Mutating a minibinder against a bacterial YwpF-like protein

The site on this target, a YwpF-like protein from Bacillaceae, poses a problem of mixed chemistry. Its strands expose hydrophobic side chains alongside glutamates, and an adjoining loop offers polar side chains and backbone groups. A binder has to cover the greasy parts while giving any polar group it buries a partner to replace water.

Target sequence: MKTFRLVSLSVLPDSPSEEEIVEVDLIEGLIINREDNDRRWIIEAFIDKSYTDLFTTYKASNRELQLRVKITDESNEPAFVVATIMSINVLSEHLSVLFDAKIARTKFVNSEVILAQLLQQGLQGEELLKQFNHLVHQERKKLKTVK

Starting binder, a helical protein of 77 residues: MSERDRRLMEMQREIARLSLEEVEGLANMTLDKLRELVERRYPDMSEEDVEQMAADLRLFIIMLFRKKAEEERRRRQ

Structure prediction before any mutation:
Amino acid sequence: MKTFRLVSLSVLPDSPSEEEIVEVDLIEGLIINREDNDRRWIIEAFIDKSYTDLFTTYKASNRELQLRVKITDESNEPAFVVATIMSINVLSEHLSVLFDAKIARTKFVNSEVILAQLLQQGLQGEELLKQFNHLVHQERKKLKTVK
Amino acid sequence: MSERDRRLMEMQREIARLSLEEVEGLANMTLDKLRELVERRYPDMSEEDVEQMAADLRLFIIMLFRKKAEEERRRRQ
Repeated sequence: MKTFRLVSLSVLPDSPSEEEIVEVDLIEGLIINREDNDRRWIIEAFIDKSYTDLFTTYKASNRELQLRVKITDESNEPAFVVATIMSINVLSEHLSVLFDAKIARTKFVNSEVILAQLLQQGLQGEELLKQFNHLVHQERKKLKTVK
Repeated sequence: MSERDRRLMEMQREIARLSLEEVEGLANMTLDKLRELVERRYPDMSEEDVEQMAADLRLFIIMLFRKKAEEERRRRQ
């Protein structure tokens, strides 16, 4: 299981002309790859309790959310994931939101393939993240020019 | 089974016996605080292993909190 700090989280609108990007003010965040056959990522947003109504509404809609995240360092290129809310956990002082993040072939540049290739090369920790973000950025540039 | 996996299971068993209120207290901790608890419990672990174990515990704690809170809510209804 590989765990990384999540330093930025934004919820992208389904319809950009009608809705705005929602910036989530993280107290703390985690993104976790379990390295099992599910190939699932778990994201935790540890945030202020004022977010409860927002995420409750998202969960009730049962829609897949498009998330823009930054991993490890704020200066890194953003990564894009498709996620559903697993749980909203109201704590005495905070809110913990767990997401089940999946590969979005139309929105997510083959990041699972890129990550698998880097893991095969033996990359770990910060080096793995740096190379992952770099390669995802290159692939995103390619998609941008094709659109 | 690795030594880290054995130690993780040991701490998970200890946490699983805690009350809802005690688990909530752990759930309100940052990852840095959890790392400190792991370091105190297993002072011979590498920093990399401590960081990974603290993250594993955080997920376990949040999932356990959800389960215990749901059980408590159903019991009161």

At the start, the binder's fourth helix lies across the target's strands, and its second helix meets the target loop running from L91 to H94. Each variant is made from the best design so far and compared with it. All structures and changes in binding described here are computed, and none is measured.

1. Consider D to Y at position 56. Relative to the starting design, the predicted affinity is raised. D56, in the binder's fourth helix, only grazes target M1. The tyrosine hydrogen bonds to the backbone of M1 and rests against target M1, T3 and I32. A large aromatic ring probably suits this partly hydrophobic patch better than a short, charged side chain. Y56 is carried forward.

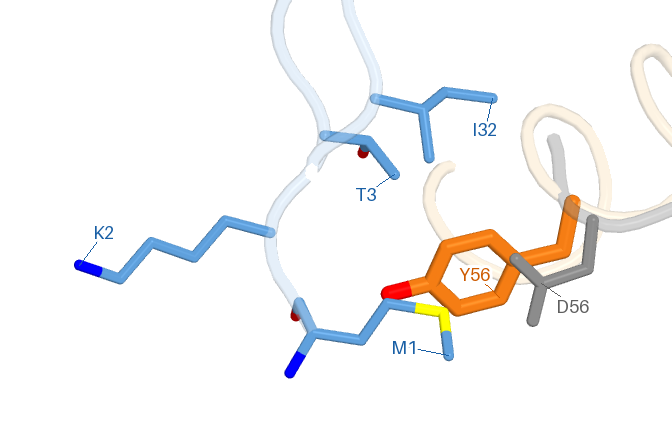
D to Y at position 56 with target M1, K2, T3 and I32, showing the old side chain in gray, the new one in orange and the target's residues in blue. The close-ups each come from a single predicted structure, whose polar contacts are dashed; the discussion ignores those that don't recur across predictions.

2. Changing M to L at position 29 makes predicted binding no different. This binder loop residue hardly reaches target F46 as either methionine or leucine, so exchanging one hydrophobic side chain for another has little to act on. A salt bridge between binder D32 and target R5 appears in the variant without any evident benefit. M29 stays.

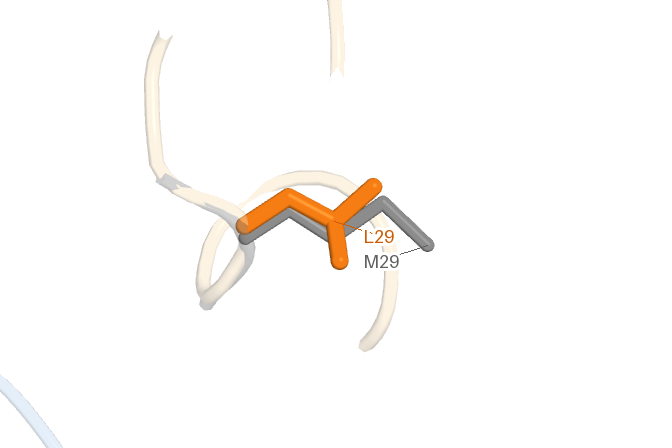
M to L at position 29, with no target residue near enough to be drawn.

3. Note on E to D at position 24: predicted binding goes up. E24, in the second helix, hydrogen bonds to the backbone of target S92. Aspartate keeps that bond, adds one to the serine's side chain and sits snugly against it. Elsewhere, binder F65 picks up contact with target V90. The charge is unchanged, so the likely advantage is that the shorter side chain places its carboxylate better. D24 joins Y56 in the best design so far.

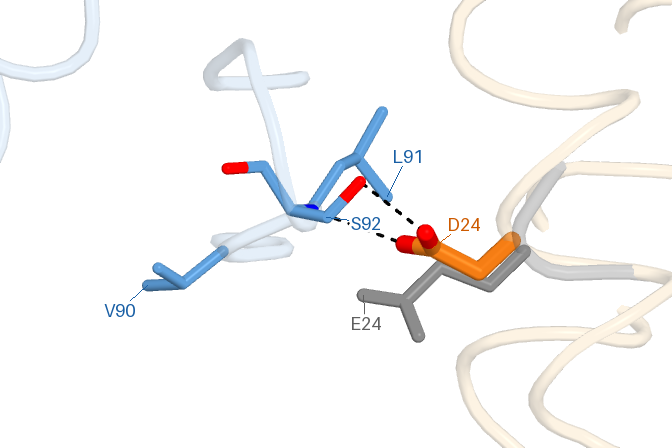
E to D at position 24, with target V90, L91 and S92.

4. With E to R at position 51, the variant's predicted binding parallels the best design so far. E51, in the fourth helix, forms a salt bridge with target R5 in the starting design but by now has no lasting partner. Arginine hydrogen bonds to both the backbone and the side chain of target T3. These bonds may merely repay the cost of shedding water and ordering a long side chain. The variant is set aside.

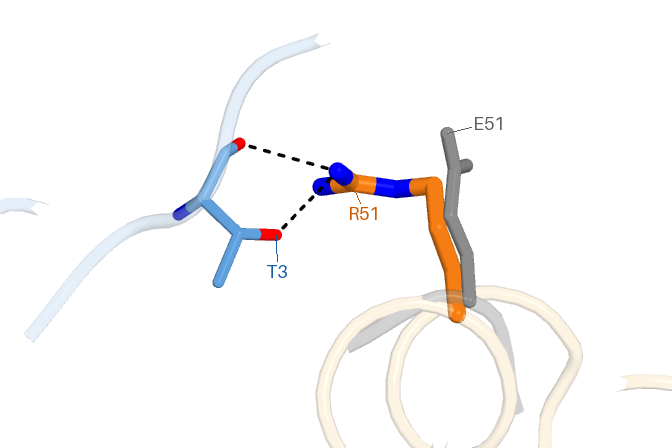
E to R at position 51, with target T3.

5. Consider A to L at position 55 together with L to P at position 59. The predicted affinity is lowered. Both lie in the fourth helix. A55 touches target T3 and L30, whereas leucine touches only T3. L59 covers target I32, I42 and L98, whereas proline reaches only I32. Binder L31 gains contact with target E28, but binder T30 loses it, and Y56 slips off target I32. Proline may distort the helix and leucine may be too bulky at 55, though their effects cannot be separated. Neither is kept.

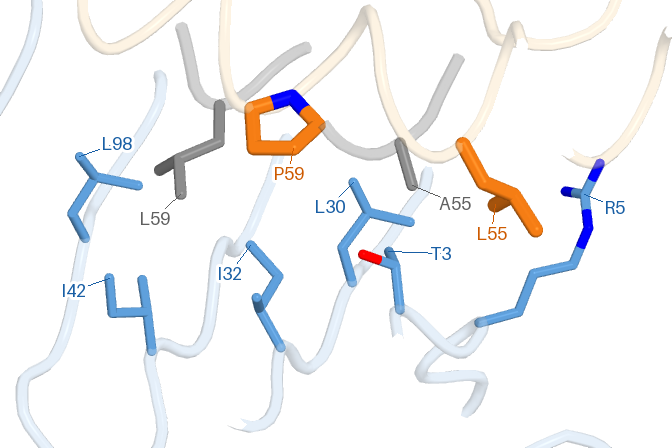
L to P at position 59 and A to L at position 55, with target T3, R5, L30, I32, I42 and L98.

6. Changing L to V at position 59 and F to L at position 65 makes predicted binding much weaker. Valine still meets target I32 and I42 but falls short of L98. Farther along the fourth helix, F65 lies against target N89, V90 and L91, while leucine only brushes L91. Binder I62 gains contact with L91, which does not make up the difference. Both mutations shrink a hydrophobic side chain, so lost packing is a plausible cause, with the share of each unknown. L59 and F65 remain.

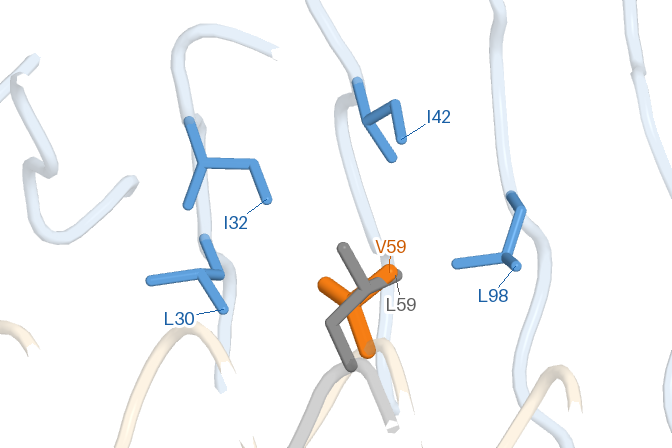
L to V at position 59, with target L30, I32, I42 and L98.

7. Note on L to F at position 31 with R to N at position 58: predicted binding goes down sharply. The variant cannot be placed on the target with confidence, so only the old contacts can be described. L31, in the third helix, leans on target R5 and makes a backbone hydrogen bond with target E28. R58, in the fourth, lies along target L30, E44 and F46 and forms a salt bridge with E44. Asparagine lacks that reach and charge, and phenylalanine may crowd its surroundings. Either could be responsible, and both are dropped.

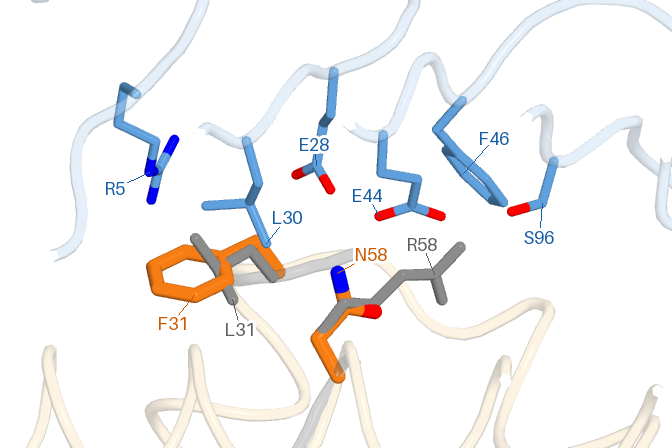
R to N at position 58 and L to F at position 31, with the variant laid onto the earlier design's pose beside target R5, E28, L30, E44, F46 and S96.

8. With D to V at position 24, the variant's predicted binding underperforms the best design so far by a wide margin. Valine cannot hydrogen bond through its side chain and makes only glancing contact with target S92. Binder N28, I62 and F65 also lose contact with target E93, S96 and V90, respectively, although R66 gains contact with N89. This suggests that the aspartate's bonds to S92 help seat the neighboring interface as well. D24 is retained.

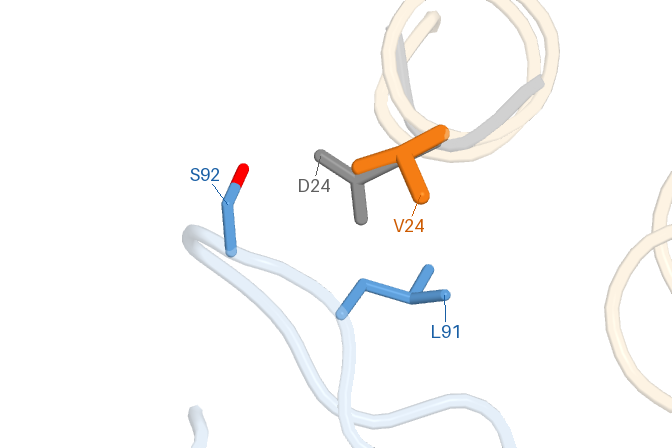
D to V at position 24, with target L91 and S92.

9. Consider R to Y at position 58. The predicted affinity is greatly lowered. The binder adopts a different pose, in which tyrosine only skims target T3 and I32. The arginine's salt bridge with E44 and its packing on L30 and F46 are gone. A rigid, neutral ring apparently cannot stand in for a flexible chain with a positive tip. R58 stays.

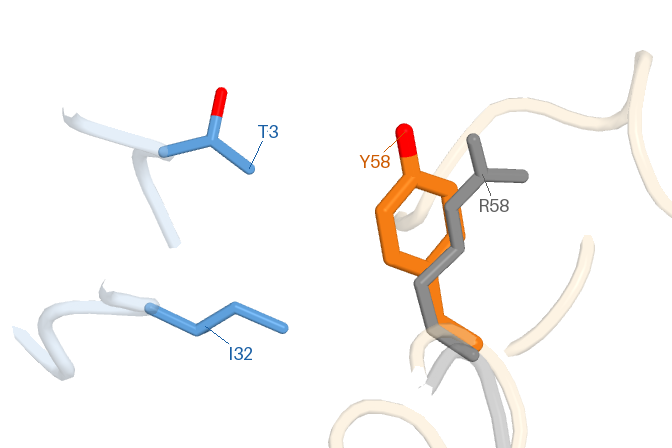
R to Y at position 58, with the old binder laid onto the new pose beside target T3 and I32.

10. Changing E to R at position 51 and R to G at position 66 makes predicted binding stronger. R51 again hydrogen bonds to the backbone and side chain of target T3, where glutamate has no stable contact. R66, in the fourth helix, rests on target S87, while glycine scarcely touches N89. Since R51 alone makes no difference in variant 4, the gain seems to need G66, either by itself or in combination with R51. The contacts do not explain why removing this side chain helps. Both mutations are carried forward.

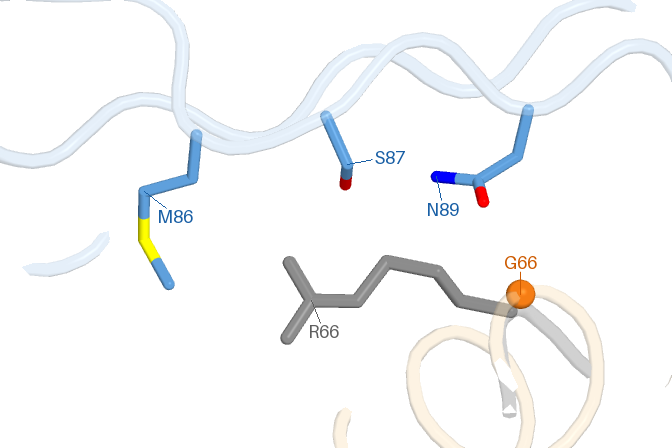
R to G at position 66, with target M86, S87 and N89.

11. Note on A to L at position 27: predicted binding goes down. Both side chains sit against target L91 from the second helix, so the added bulk finds no new partner. Contacts shift elsewhere: binder Y56 loses its hydrogen bond to target M1 and its packing on T3, and binder T30 leaves target E28. Binder Q52 now bonds to the backbone of M1, and I62 gains contact with target E44 and a backbone hydrogen bond with N89. The larger residue may be nudging the binder out of its fit. A27 is kept.

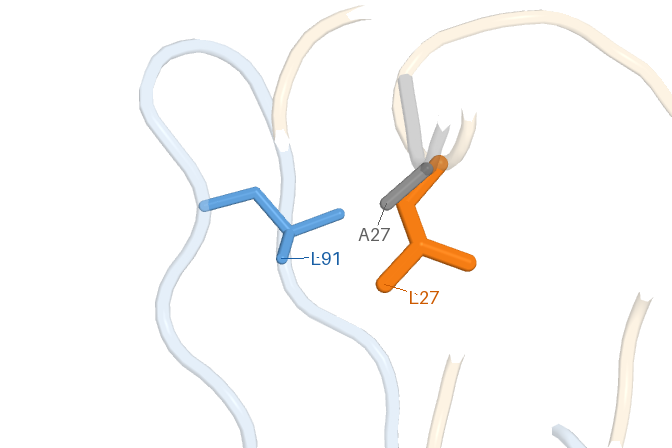
A to L at position 27, with target L91.

12. With T to S at position 30, the variant's predicted binding parallels the best design so far. T30, in a binder loop, rests against target E28. Serine keeps the hydroxyl but lacks the methyl group, and is left almost out of contact. That bit of packing appears to contribute little. T30 stays.

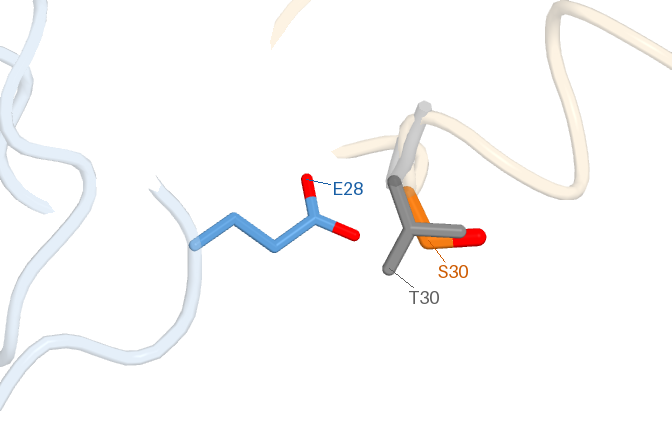
T to S at position 30, with target E28.

13. Consider R to K at position 58. The predicted affinity is neither raised nor lowered. Lysine preserves the packing on target L30, E44 and F46 and the salt bridge with E44, and adds a salt bridge with E28. Binder L31 gains contact with target R5, while binder T30 loses it with E28. Set beside the tyrosine result, this suggests that the position needs a long, flexible, positive side chain, and that either basic residue serves. R58 remains.

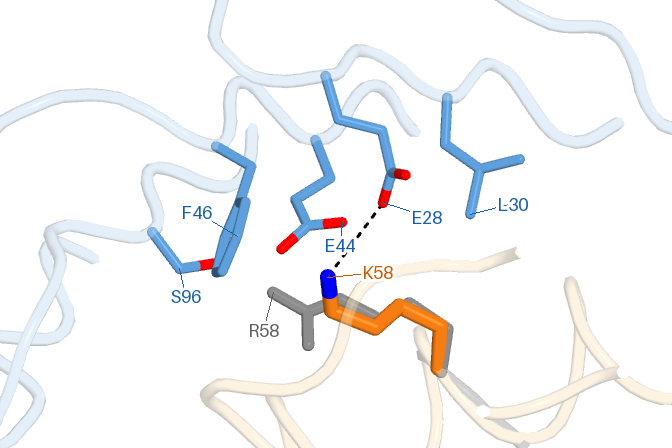
R to K at position 58, with target E28, L30, E44, F46 and S96.

14. Changing L to M at position 59 makes predicted binding no different. Methionine covers target I32, I42 and L98 just as leucine does, and binder M63 also comes to touch L98. Unlike the proline and valine tried earlier alongside other mutations, it spans the whole hydrophobic patch, which is probably why it is tolerated. L59 is retained.

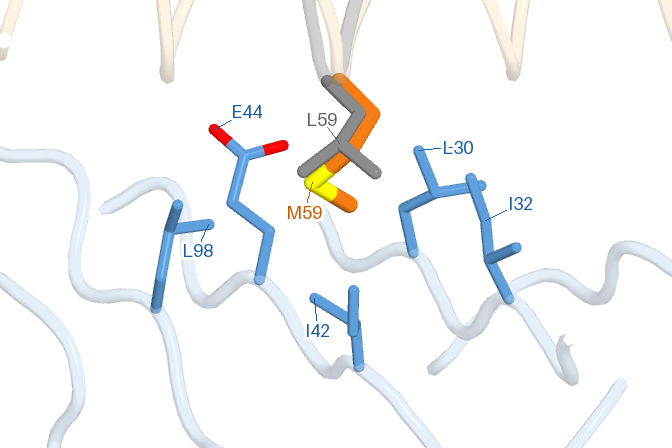
L to M at position 59, with target L30, I32, I42, E44 and L98.

15. Note on Y to W at position 56: predicted binding stays put. Tryptophan lies against target M1 and I32 but gives up the tyrosine's contact with T3 and its hydrogen bond to the M1 backbone. The advantage over the original aspartate may therefore owe more to aromatic packing than to that bond. Y56 stays.

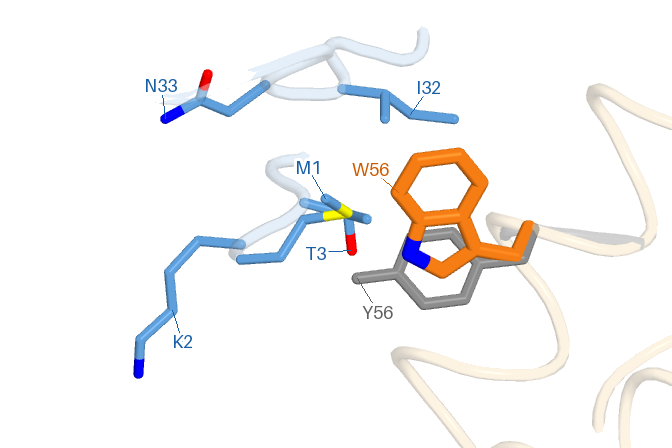
Y to W at position 56, with target M1, K2, T3, I32 and N33.

16. With N to R at position 28 and I to K at position 62, the variant's predicted binding falls far below the best design so far. No reliable pose emerges. N28, in the second helix, nestles against target L91 and E93 and hydrogen bonds to S92, H94 and the backbone of E93 and H94. I62, in the fourth, packs against target N89, S96 and L98. Arginine may be too long for the asparagine's network, and lysine may bury a charge without a partner, but neither is tested alone. Both are discarded.

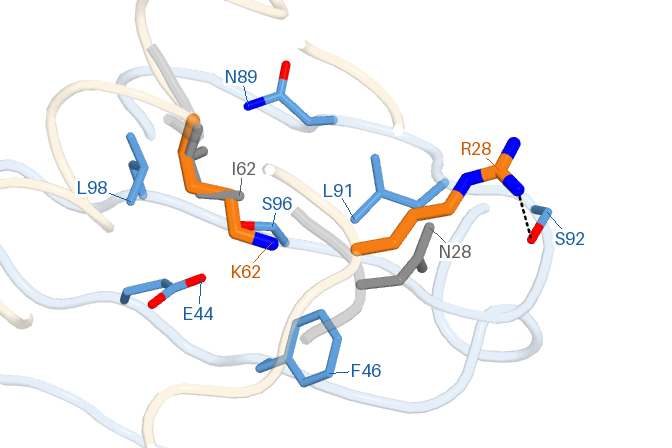
I to K at position 62 and N to R at position 28, with target E44, F46, N89, L91, S92, S96 and L98.

The best design overall is variant 10, which carries D24, R51, Y56 and G66. It is predicted to bind far better than the starting design, and its interface is modelled with confidence.

Final binder: MSERDRRLMEMQREIARLSLEEVDGLANMTLDKLRELVERRYPDMSEEDVRQMAAYLRLFIIMLFGKKAEEERRRRQ

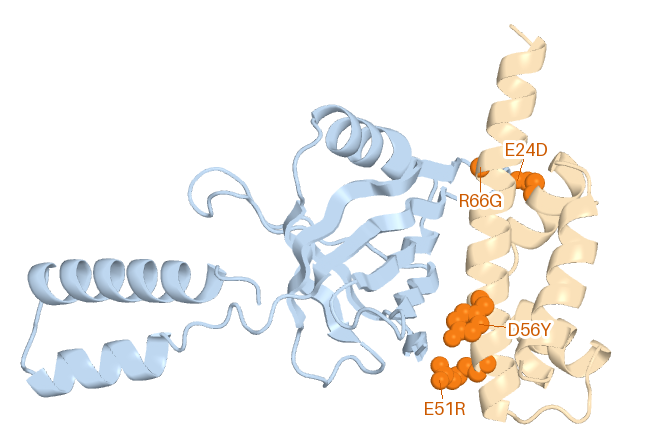
The whole final complex, with the target in pale blue, the binder in pale orange and the side chains that differ from the start as orange spheres.

Against the target's strands, the predictions favor an aromatic residue at binder position 56 over target M1 and I32, and arginine or lysine at 58 to cross target L30 and F46 and pair with E44. They favor leucine or methionine at 59 to span target I32, I42 and L98. Binder A55, I62 and F65 complete this face, though the case for keeping them rests on paired mutations.

At the target's loop, the predictions favor short side chains: aspartate at binder position 24 to hydrogen bond with S92, alanine at 27 against L91 and, on less direct evidence, asparagine at 28 for its bonds from S92 to H94. R51 and G66 are favored as a pair, while binder positions 29 and 30 tolerate conservative changes. The changes to avoid are a nonpolar residue at 24, extra bulk at 27 and loss of the positive charge at 58, and probably also proline in the fourth helix, smaller side chains at 59 and 65, and a charge at 62.